# Antibody mutations at a largely helical site on a DUF5069 protein

This site asks an antibody to cover nonpolar helix surface while also satisfying the charged and polar groups around it. The target is a DUF5069 domain-containing protein from Cystobacterineae, possibly one domain of the full protein, and the binder is an Fv. All structures are predicted, and every binding outcome is computed from them rather than measured.

Target sequence: MAKTREQKLFGAAVLKTSFQLRGALDSPAFKGIYPGVLRDLGIEDSDVDAFIEANRDAVEKAARGQP

Starting Fv: VH: QVQLQQSGAELMKPGASVKISCKSTGYSITELPMEWIKQRPGHGLEWIGEIDAGKGRRNYNEKFKGKATFTADTSSNTAYMQLSSLTFEDSAVYYCAREDPDDLSRVLDYWGQGTSVTVSS VL: DIVMTQSPSSLSASLGGRVTITCKASQDIFYHLGWYQHRPGKGPRLLIHYTKFLEPGIPSRFSGGGSGRDYSFNISNLEPEDIATYYCLQFHPGFTFGGGTKLEIK

The predicted pose of the binder on its target:
């Protein structure tokens, strides 16, 4: 099934936030992974940041691996 | 360079306990978490749990609580897993593996060679 | 609690050929998936981390992709040293391996 824009944003937001919670946004792993994910999804980092701000509780819960 | 050397094969009877060692060279076991993995014939790989000797943290897969116990001896740079109350289902190859030194990635970059445990009457 | 369903359990292919292995997670794992190669007598070796990113020294004939719950792994231009069992591993949360895929070359 094709993913919606909201599903794409949520997936990227959770990925970014999982690195952010570990203090890892400067890590080689994040730098090697995140831009490619954005490109594959056709979304911008600024859109992901806006989504995180608007949906912080849900994004952080998923980033910690909580149901 | 980085190497995880595990103890040798064990032939055990049901009800016994066994302790498997994993000696690190090339890094200190206090620097990175150590993972333990089980491979039963025909069942693939199964995560048992982890020990972070540097932070004093242990996490067990719920399935293995009461079965596996993790310890570490930092002076010998060796991690241990003890399996208690052995049954035939504990017959498996057991691996230790470390997390990437960039602990931000949660990947297992080096693995031990495996320790075979056979439980038979 | 996350189940990883890996397919197929075994396959046979020709030298120089291409194979595809899939893993499906029981819930979204948000790219938190690695692919490991396990040759007999050695510990597993990490090939791909975070879905599609090759570890240093791993040939580009190995590739991965996917998102959400659905992930894939490909080997092109098969070589004899590719005979192994391959596993996916999810790490969000804990660690769950797929059931493995035994690759043989005919």

Numbering is sequential along each chain. Antibody residues are labelled VH or VL, and all others belong to the target. Each variant is made from the incumbent, the best design so far, and compared with it.

## 1. VL K52Y

Following VL K52Y, predicted binding is reduced. The CDR-L2 lysine forms a salt bridge with D40, whereas tyrosine lies against I33 and V37. The new nonpolar contact apparently does not repay the lost charge pairing, and the starting design remains the incumbent.

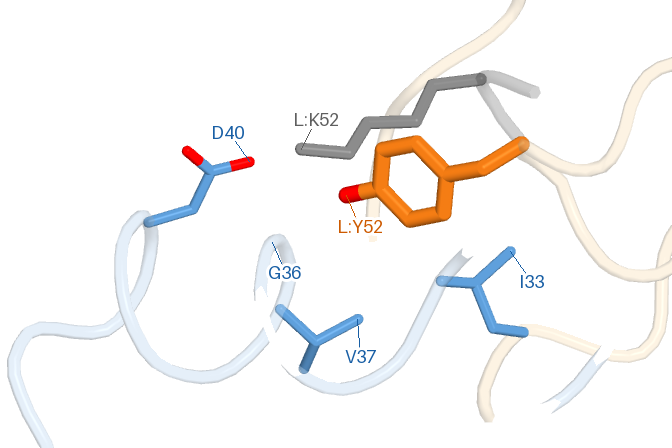
VL K52Y near I33, V37 and D40, with the old side chain gray, the new one orange and target residues blue. Throughout, dashed lines are the polar contacts of just the one model drawn; the discussion ignores those that don't recur across predictions.

## 2. VH D103E, VH L104S, VL Y31H

With VH D103E, VH L104S and VL Y31H, the target is expected to be bound far worse than by the incumbent. The variant cannot be placed reliably, so its contacts are unknown. In the incumbent, VH D103 has no stable contact, VH L104 touches R22 and A24 and hydrogen-bonds to R22 through its backbone, and VL Y31 covers L15 and V37. Two smaller, more polar side chains may weaken this coverage.

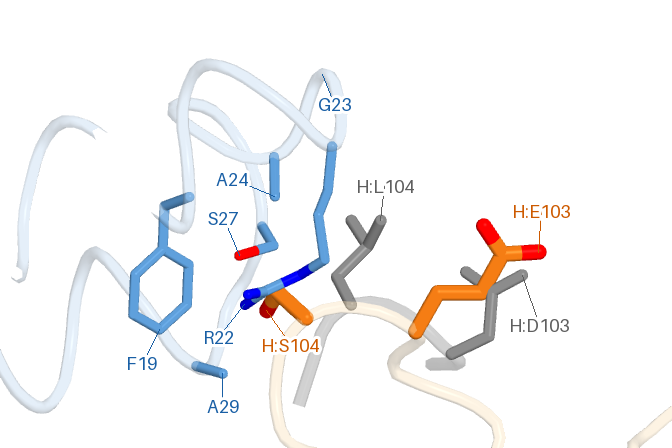
VH L104S and VH D103E laid onto the earlier design's pose, near R22, A24 and S27.

## 3. VH D102L, VH S105G, VL P93L

Variant VH D102L, VH S105G, VL P93L is predicted to be strongly affinity-lowering, and its pose is uncertain. Originally VH D102 grazes S27 and P28, VH S105 grazes R22, and VL P93 rests on G65. Such modest contacts explain little, although adding glycine and removing proline could loosen both CDR3 loops.

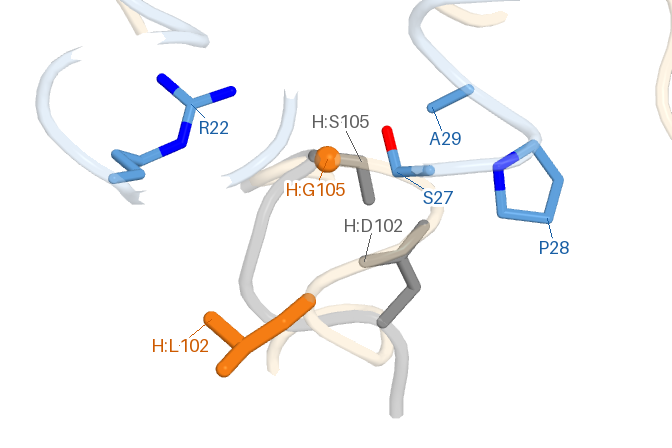
VH D102L and VH S105G laid onto the earlier design's pose, near R22, S27 and P28.

## 4. VH L104E, VL F30K, VL F53N

Following VH L104E, VL F30K and VL F53N, modelled binding is greatly reduced, and no dependable complex emerges. All three mutations replace hydrophobic side chains with polar or charged ones. VL F30 had covered F10, G11, V14 and A62, a patch offering lysine no charge partner, and VL F53 had covered G32 and I33. Their individual effects cannot be separated.

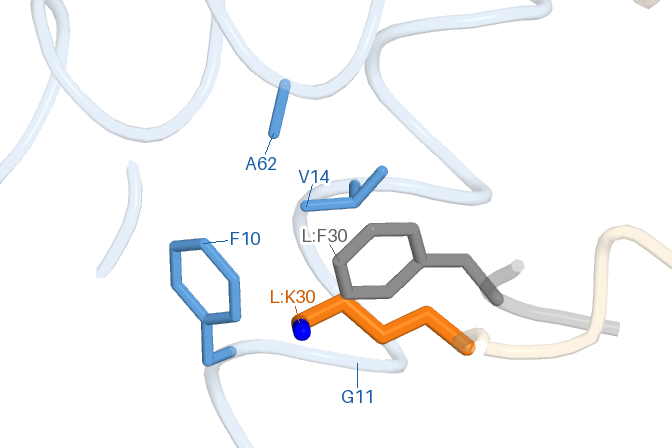
VL F30K beside F10, G11, V14 and A62.

## 5. VH D103R, VL Y31W, VL H92G

With VH D103R, VL Y31W and VL H92G, the target is predicted to be bound far less well. The binding geometry is unresolved. VL H92 had hydrogen-bonded to the A62 backbone and touched A63 and G65, which calls for a side chain that glycine lacks. Tryptophan might crowd L15 and V37, while the charge reversal falls at a position without stable contact.

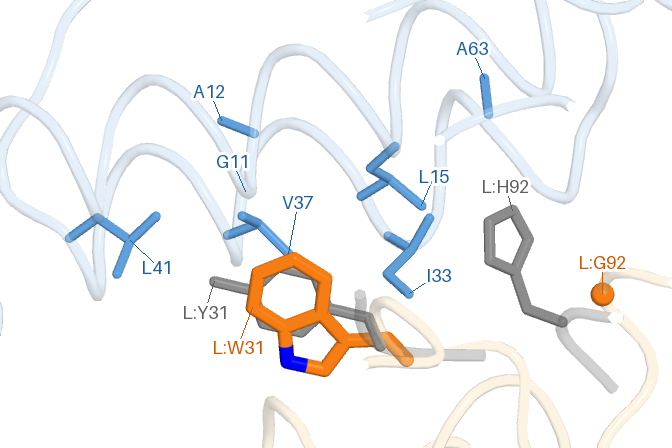
VL Y31W and VL H92G with L15, V37 and A63.

## 6. VL Y50E

Variant VL Y50E is computed to be strongly affinity-lowering and has no trustworthy pose. This CDR-L2 tyrosine lies against L15, F19 and I33 and hydrogen-bonds to R22. Glutamate could in principle pair with R22, but would bring charge into a hydrophobic patch. The site probably needs both the ring and its polar tip.

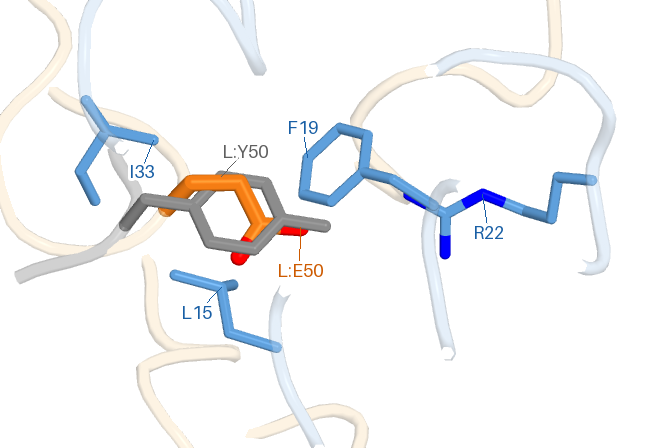
VL Y50E among L15, F19, R22 and I33.

## 7. VH D103Q, VH L104Y, VL Y50W

Following VH D103Q, VH L104Y and VL Y50W, predicted binding falls sharply. The model again fails to settle on a placement. Tryptophan keeps an aromatic face at VL 50 but lacks the hydroxyl, and tyrosine adds bulk at VH 104. Both changes could disturb the contacts with R22, though neither is isolated.

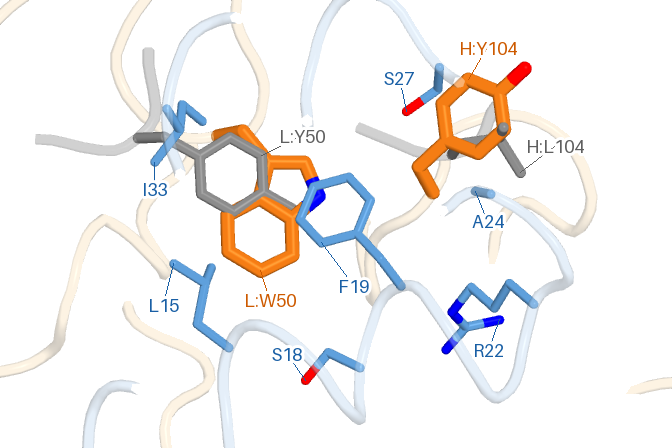
VL Y50W and VH L104Y with L15, F19, R22 and A24.

## 8. VH L104Q

With VH L104Q, the target is expected to be bound better than by the incumbent. Glutamine preserves the backbone hydrogen bond to R22 but gives up leucine's packing against R22 and A24. Elsewhere, framework residue VL S67 gains a hydrogen bond to K3. A small shift in pose may contribute, since the local contacts do not explain the gain. This variant becomes the incumbent.

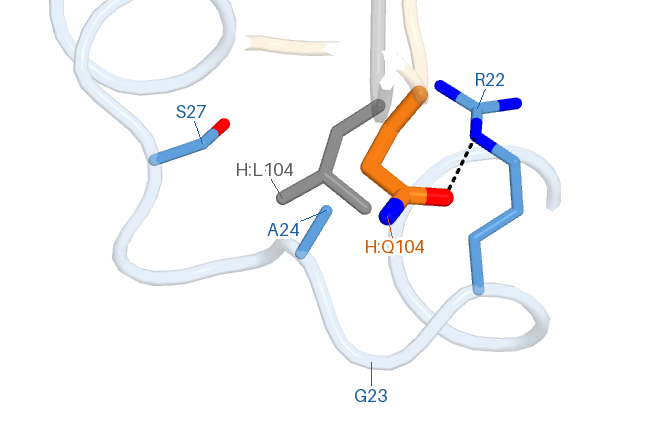
VH L104Q near R22, A24 and S27.

## 9. VL F30L, VL Y31W, VL Y50R

Variant VL F30L, VL Y31W, VL Y50R is predicted to be strongly affinity-lowering, with no reliable docking arrangement. It alters three rings that cover the nonpolar surface around V14 and L15. Leucine offers less area and tryptophan demands more room, while arginine would put positive charge beside R22. Any of these could contribute.

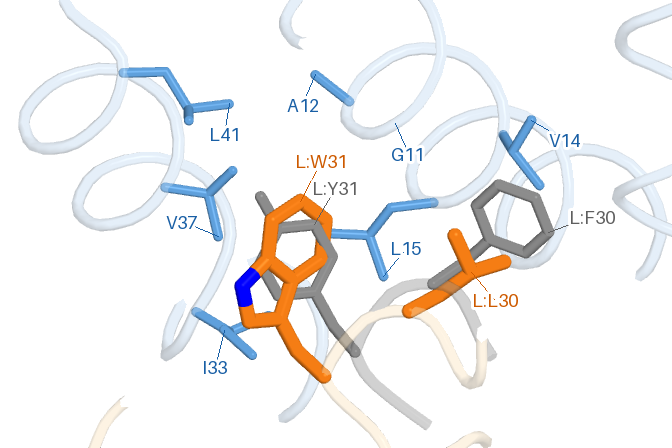
VL F30L and VL Y31W with G11, V14, L15 and V37.

## 10. VH Q104G, VL F30Y, VL H32F

Following VH Q104G, VL F30Y and VL H32F, computed binding is greatly reduced. Glycine keeps the backbone bond to R22, and tyrosine keeps the VL 30 contacts. VL F32 touches L15 and S18 but cannot reproduce histidine's hydrogen bond to S18.

The VL S67 bond to K3, the VL H92 bond to A62 and the VL Y31 contact with L15 also disappear. VH D102 now meets A29, and VH R106 presses against the like-charged R22. The pattern suggests a broadly disturbed interface.

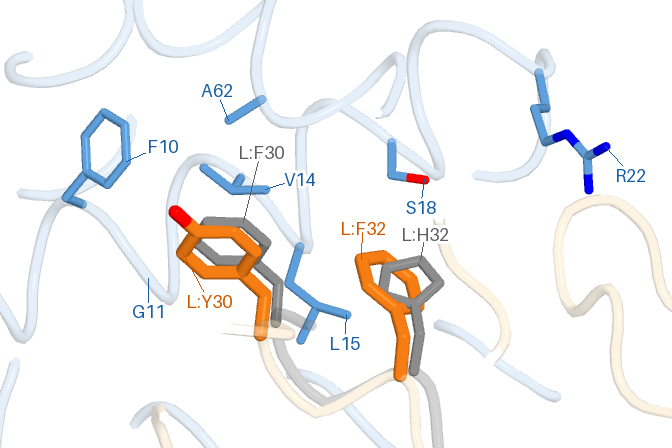
VL F30Y and VL H32F with F10, V14, L15 and S18.

## 11. VH D102E, VL F30Y, VL F53G

With VH D102E, VL F30Y and VL F53G, the target is predicted to be bound better. VL Y30 covers F10, G11, V14 and A62 as phenylalanine did, and VH E102 remains peripheral, near S27 and P28. VL G53 loses the packing against G32 and only skims I33, so that ring appears dispensable here. The contacts do not account for the improvement. All three mutations enter the incumbent.

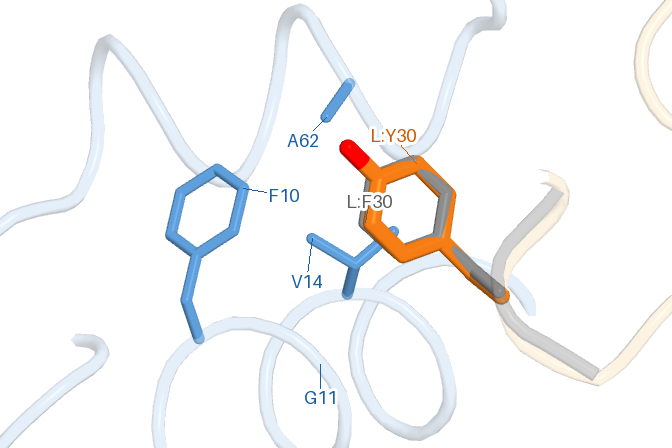
VL F30Y against F10, G11, V14 and A62.

## 12. VH D103E, VL G53K, VL H92Y

Variant VH D103E, VL G53K, VL H92Y is modelled as strongly affinity-lowering. VH E103 loses aspartate's faint contact with A24 and S27, and VL K53 reaches the nonpolar A29 and I33. VL Y92 retains the bond to the A62 backbone and the G65 contact, but shifts from A63 to A62. Meanwhile VL H32 loses its bond to S18, and VL H49 leaves A29. The larger side chains may be displacing their neighbours.

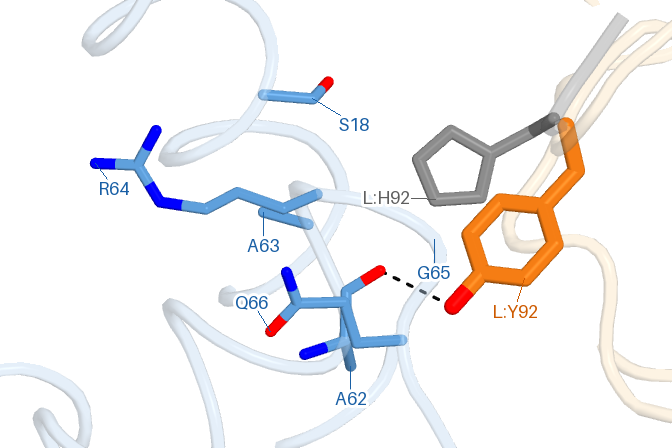
VL H92Y near S18, A62, A63 and G65.

## 13. VH R58T, VL H32F, VL H92Y

Following VH R58T, VL H32F and VL H92Y, predicted binding is reduced. VH 58, in CDR-H2, has no stable contact before or after. VL Y92 again keeps its bond to the A62 backbone, while VL F32 touches S18 without hydrogen-bonding. Loss of the S18 bond, shared with variants 10 and 12, is a plausible but unisolated cause.

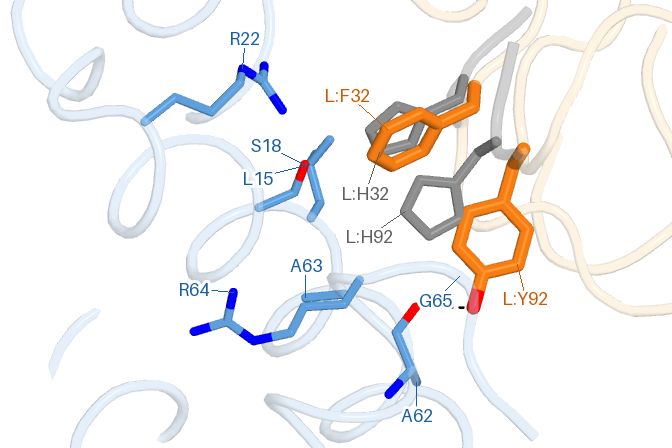
VL H92Y and VL H32F with S18, A62 and G65.

## 14. VL Y30V, VL Y50W, VL H92S

With VL Y30V, VL Y50W and VL H92S, the target is expected to be bound far worse. Valine still meets G11 and V14 but no longer reaches F10 or A62. Tryptophan covers L15, F19 and I33 without bonding to R22, and serine loses steady contact with A62, A63 and G65. These losses probably add up.

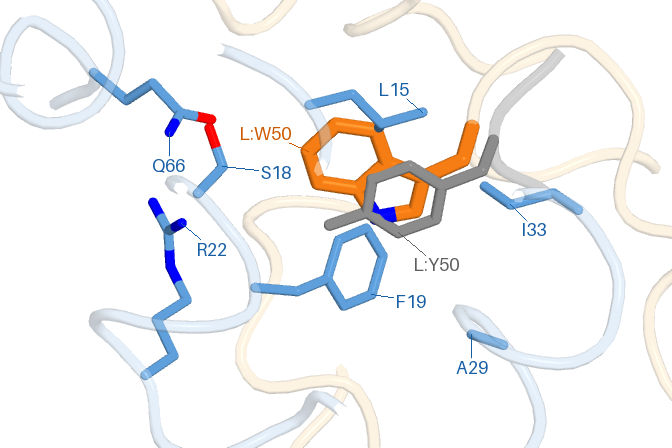
VL Y50W among L15, F19, R22 and I33.

## 15. VH P101L, VH D103E, VH V107A

Variant VH P101L, VH D103E, VH V107A is predicted to be affinity-enhancing. VH 103, previously just brushing A24 and S27, now lies against P28 and forms a backbone-to-backbone hydrogen bond with A29. VH Q104 gains contact with S27 and VH R106 with R22, while VL H49 loses its packing against A29.

VH 101 and VH 107 have no stable contact before or after. Because VH D103E made no such bond in variant 12, their mutations may help by reshaping CDR-H3. All three are carried forward.

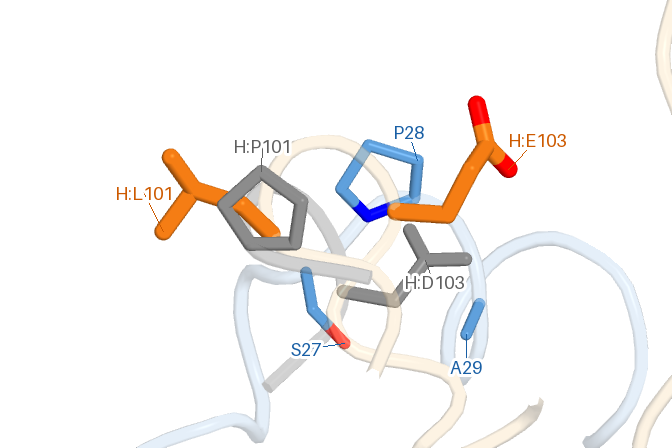
VH D103E and VH P101L with S27, P28 and A29.

## 16. VH E103W, VH Q104Y, VL H49M

Following VH E103W, VH Q104Y and VL H49M, modelled binding is greatly reduced. VH W103 still touches P28 but loses the A29 bond. VH Y104 moves from A24 and S27 to A29 and loses the R22 bond, while framework position VL 49 stays marginal. VH R106 also leaves R22, and VL K52 loses a bond to the G36 backbone. The bulky rings likely pull the CDR-H3 backbone out of position, and the incumbent stands.

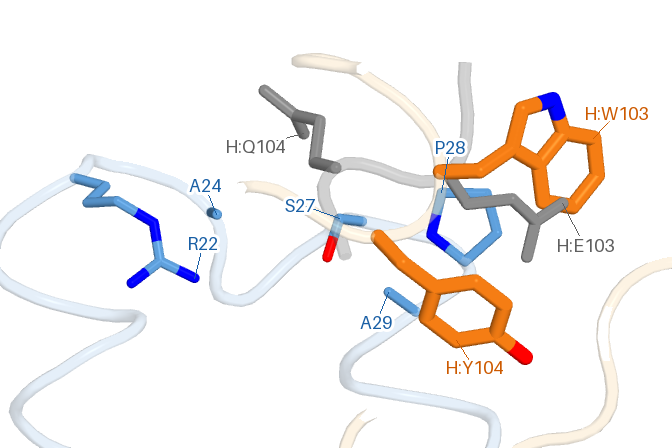
VH Q104Y and VH E103W with R22, S27, P28 and A29.

## The best design and what the target favors

Variant 15 is the best design, with a confidently modelled interface and far better predicted binding than the start. It carries VH P101L, D102E, D103E, L104Q and V107A, with VL F30Y and F53G.

Final Fv: VH: QVQLQQSGAELMKPGASVKISCKSTGYSITELPMEWIKQRPGHGLEWIGEIDAGKGRRNYNEKFKGKATFTADTSSNTAYMQLSSLTFEDSAVYYCAREDLEEQSRALDYWGQGTSVTVSS VL: DIVMTQSPSSLSASLGGRVTITCKASQDIYYHLGWYQHRPGKGPRLLIHYTKGLEPGIPSRFSGGGSGRDYSFNISNLEPEDIATYYCLQFHPGFTFGGGTKLEIK

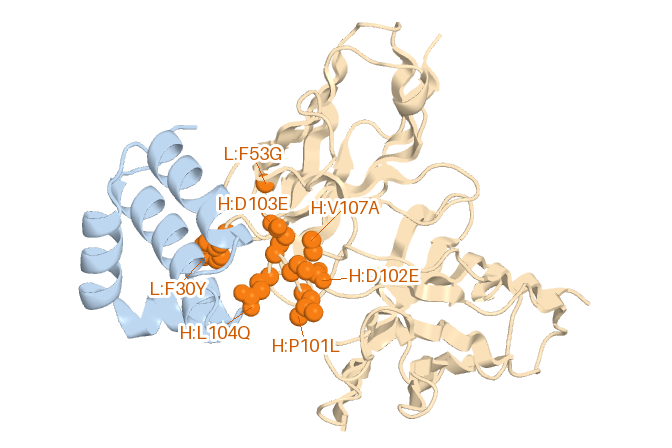
The final complex, with the target pale blue, the binder pale orange and side chains that differ from the start as orange spheres.

The predictions favor aromatic coverage of the helices: tyrosine or phenylalanine at VL 30 over F10 and V14, tyrosine at VL 31 over L15 and V37, and tyrosine at VL 50 to cover L15, F19 and I33 while bonding to R22. Around these they favor matched polar partners, with VL K52 for D40, VL H32 for S18, VL H92 for the A62 backbone and VL S67 for K3. In CDR-H3, they favor glutamate at VH 103 and glutamine at VH 104, in a loop whose backbone reaches A29 and R22.

They disfavor charge in place of the VL 30 and VL 50 rings, large aromatics at VH 103 and VH 104, and trading a salt bridge or hydrogen bond for packing alone. Only VL K52Y, VL Y50E and VH L104Q are tested singly, so the other preferences are inferred from combinations and modelled contacts.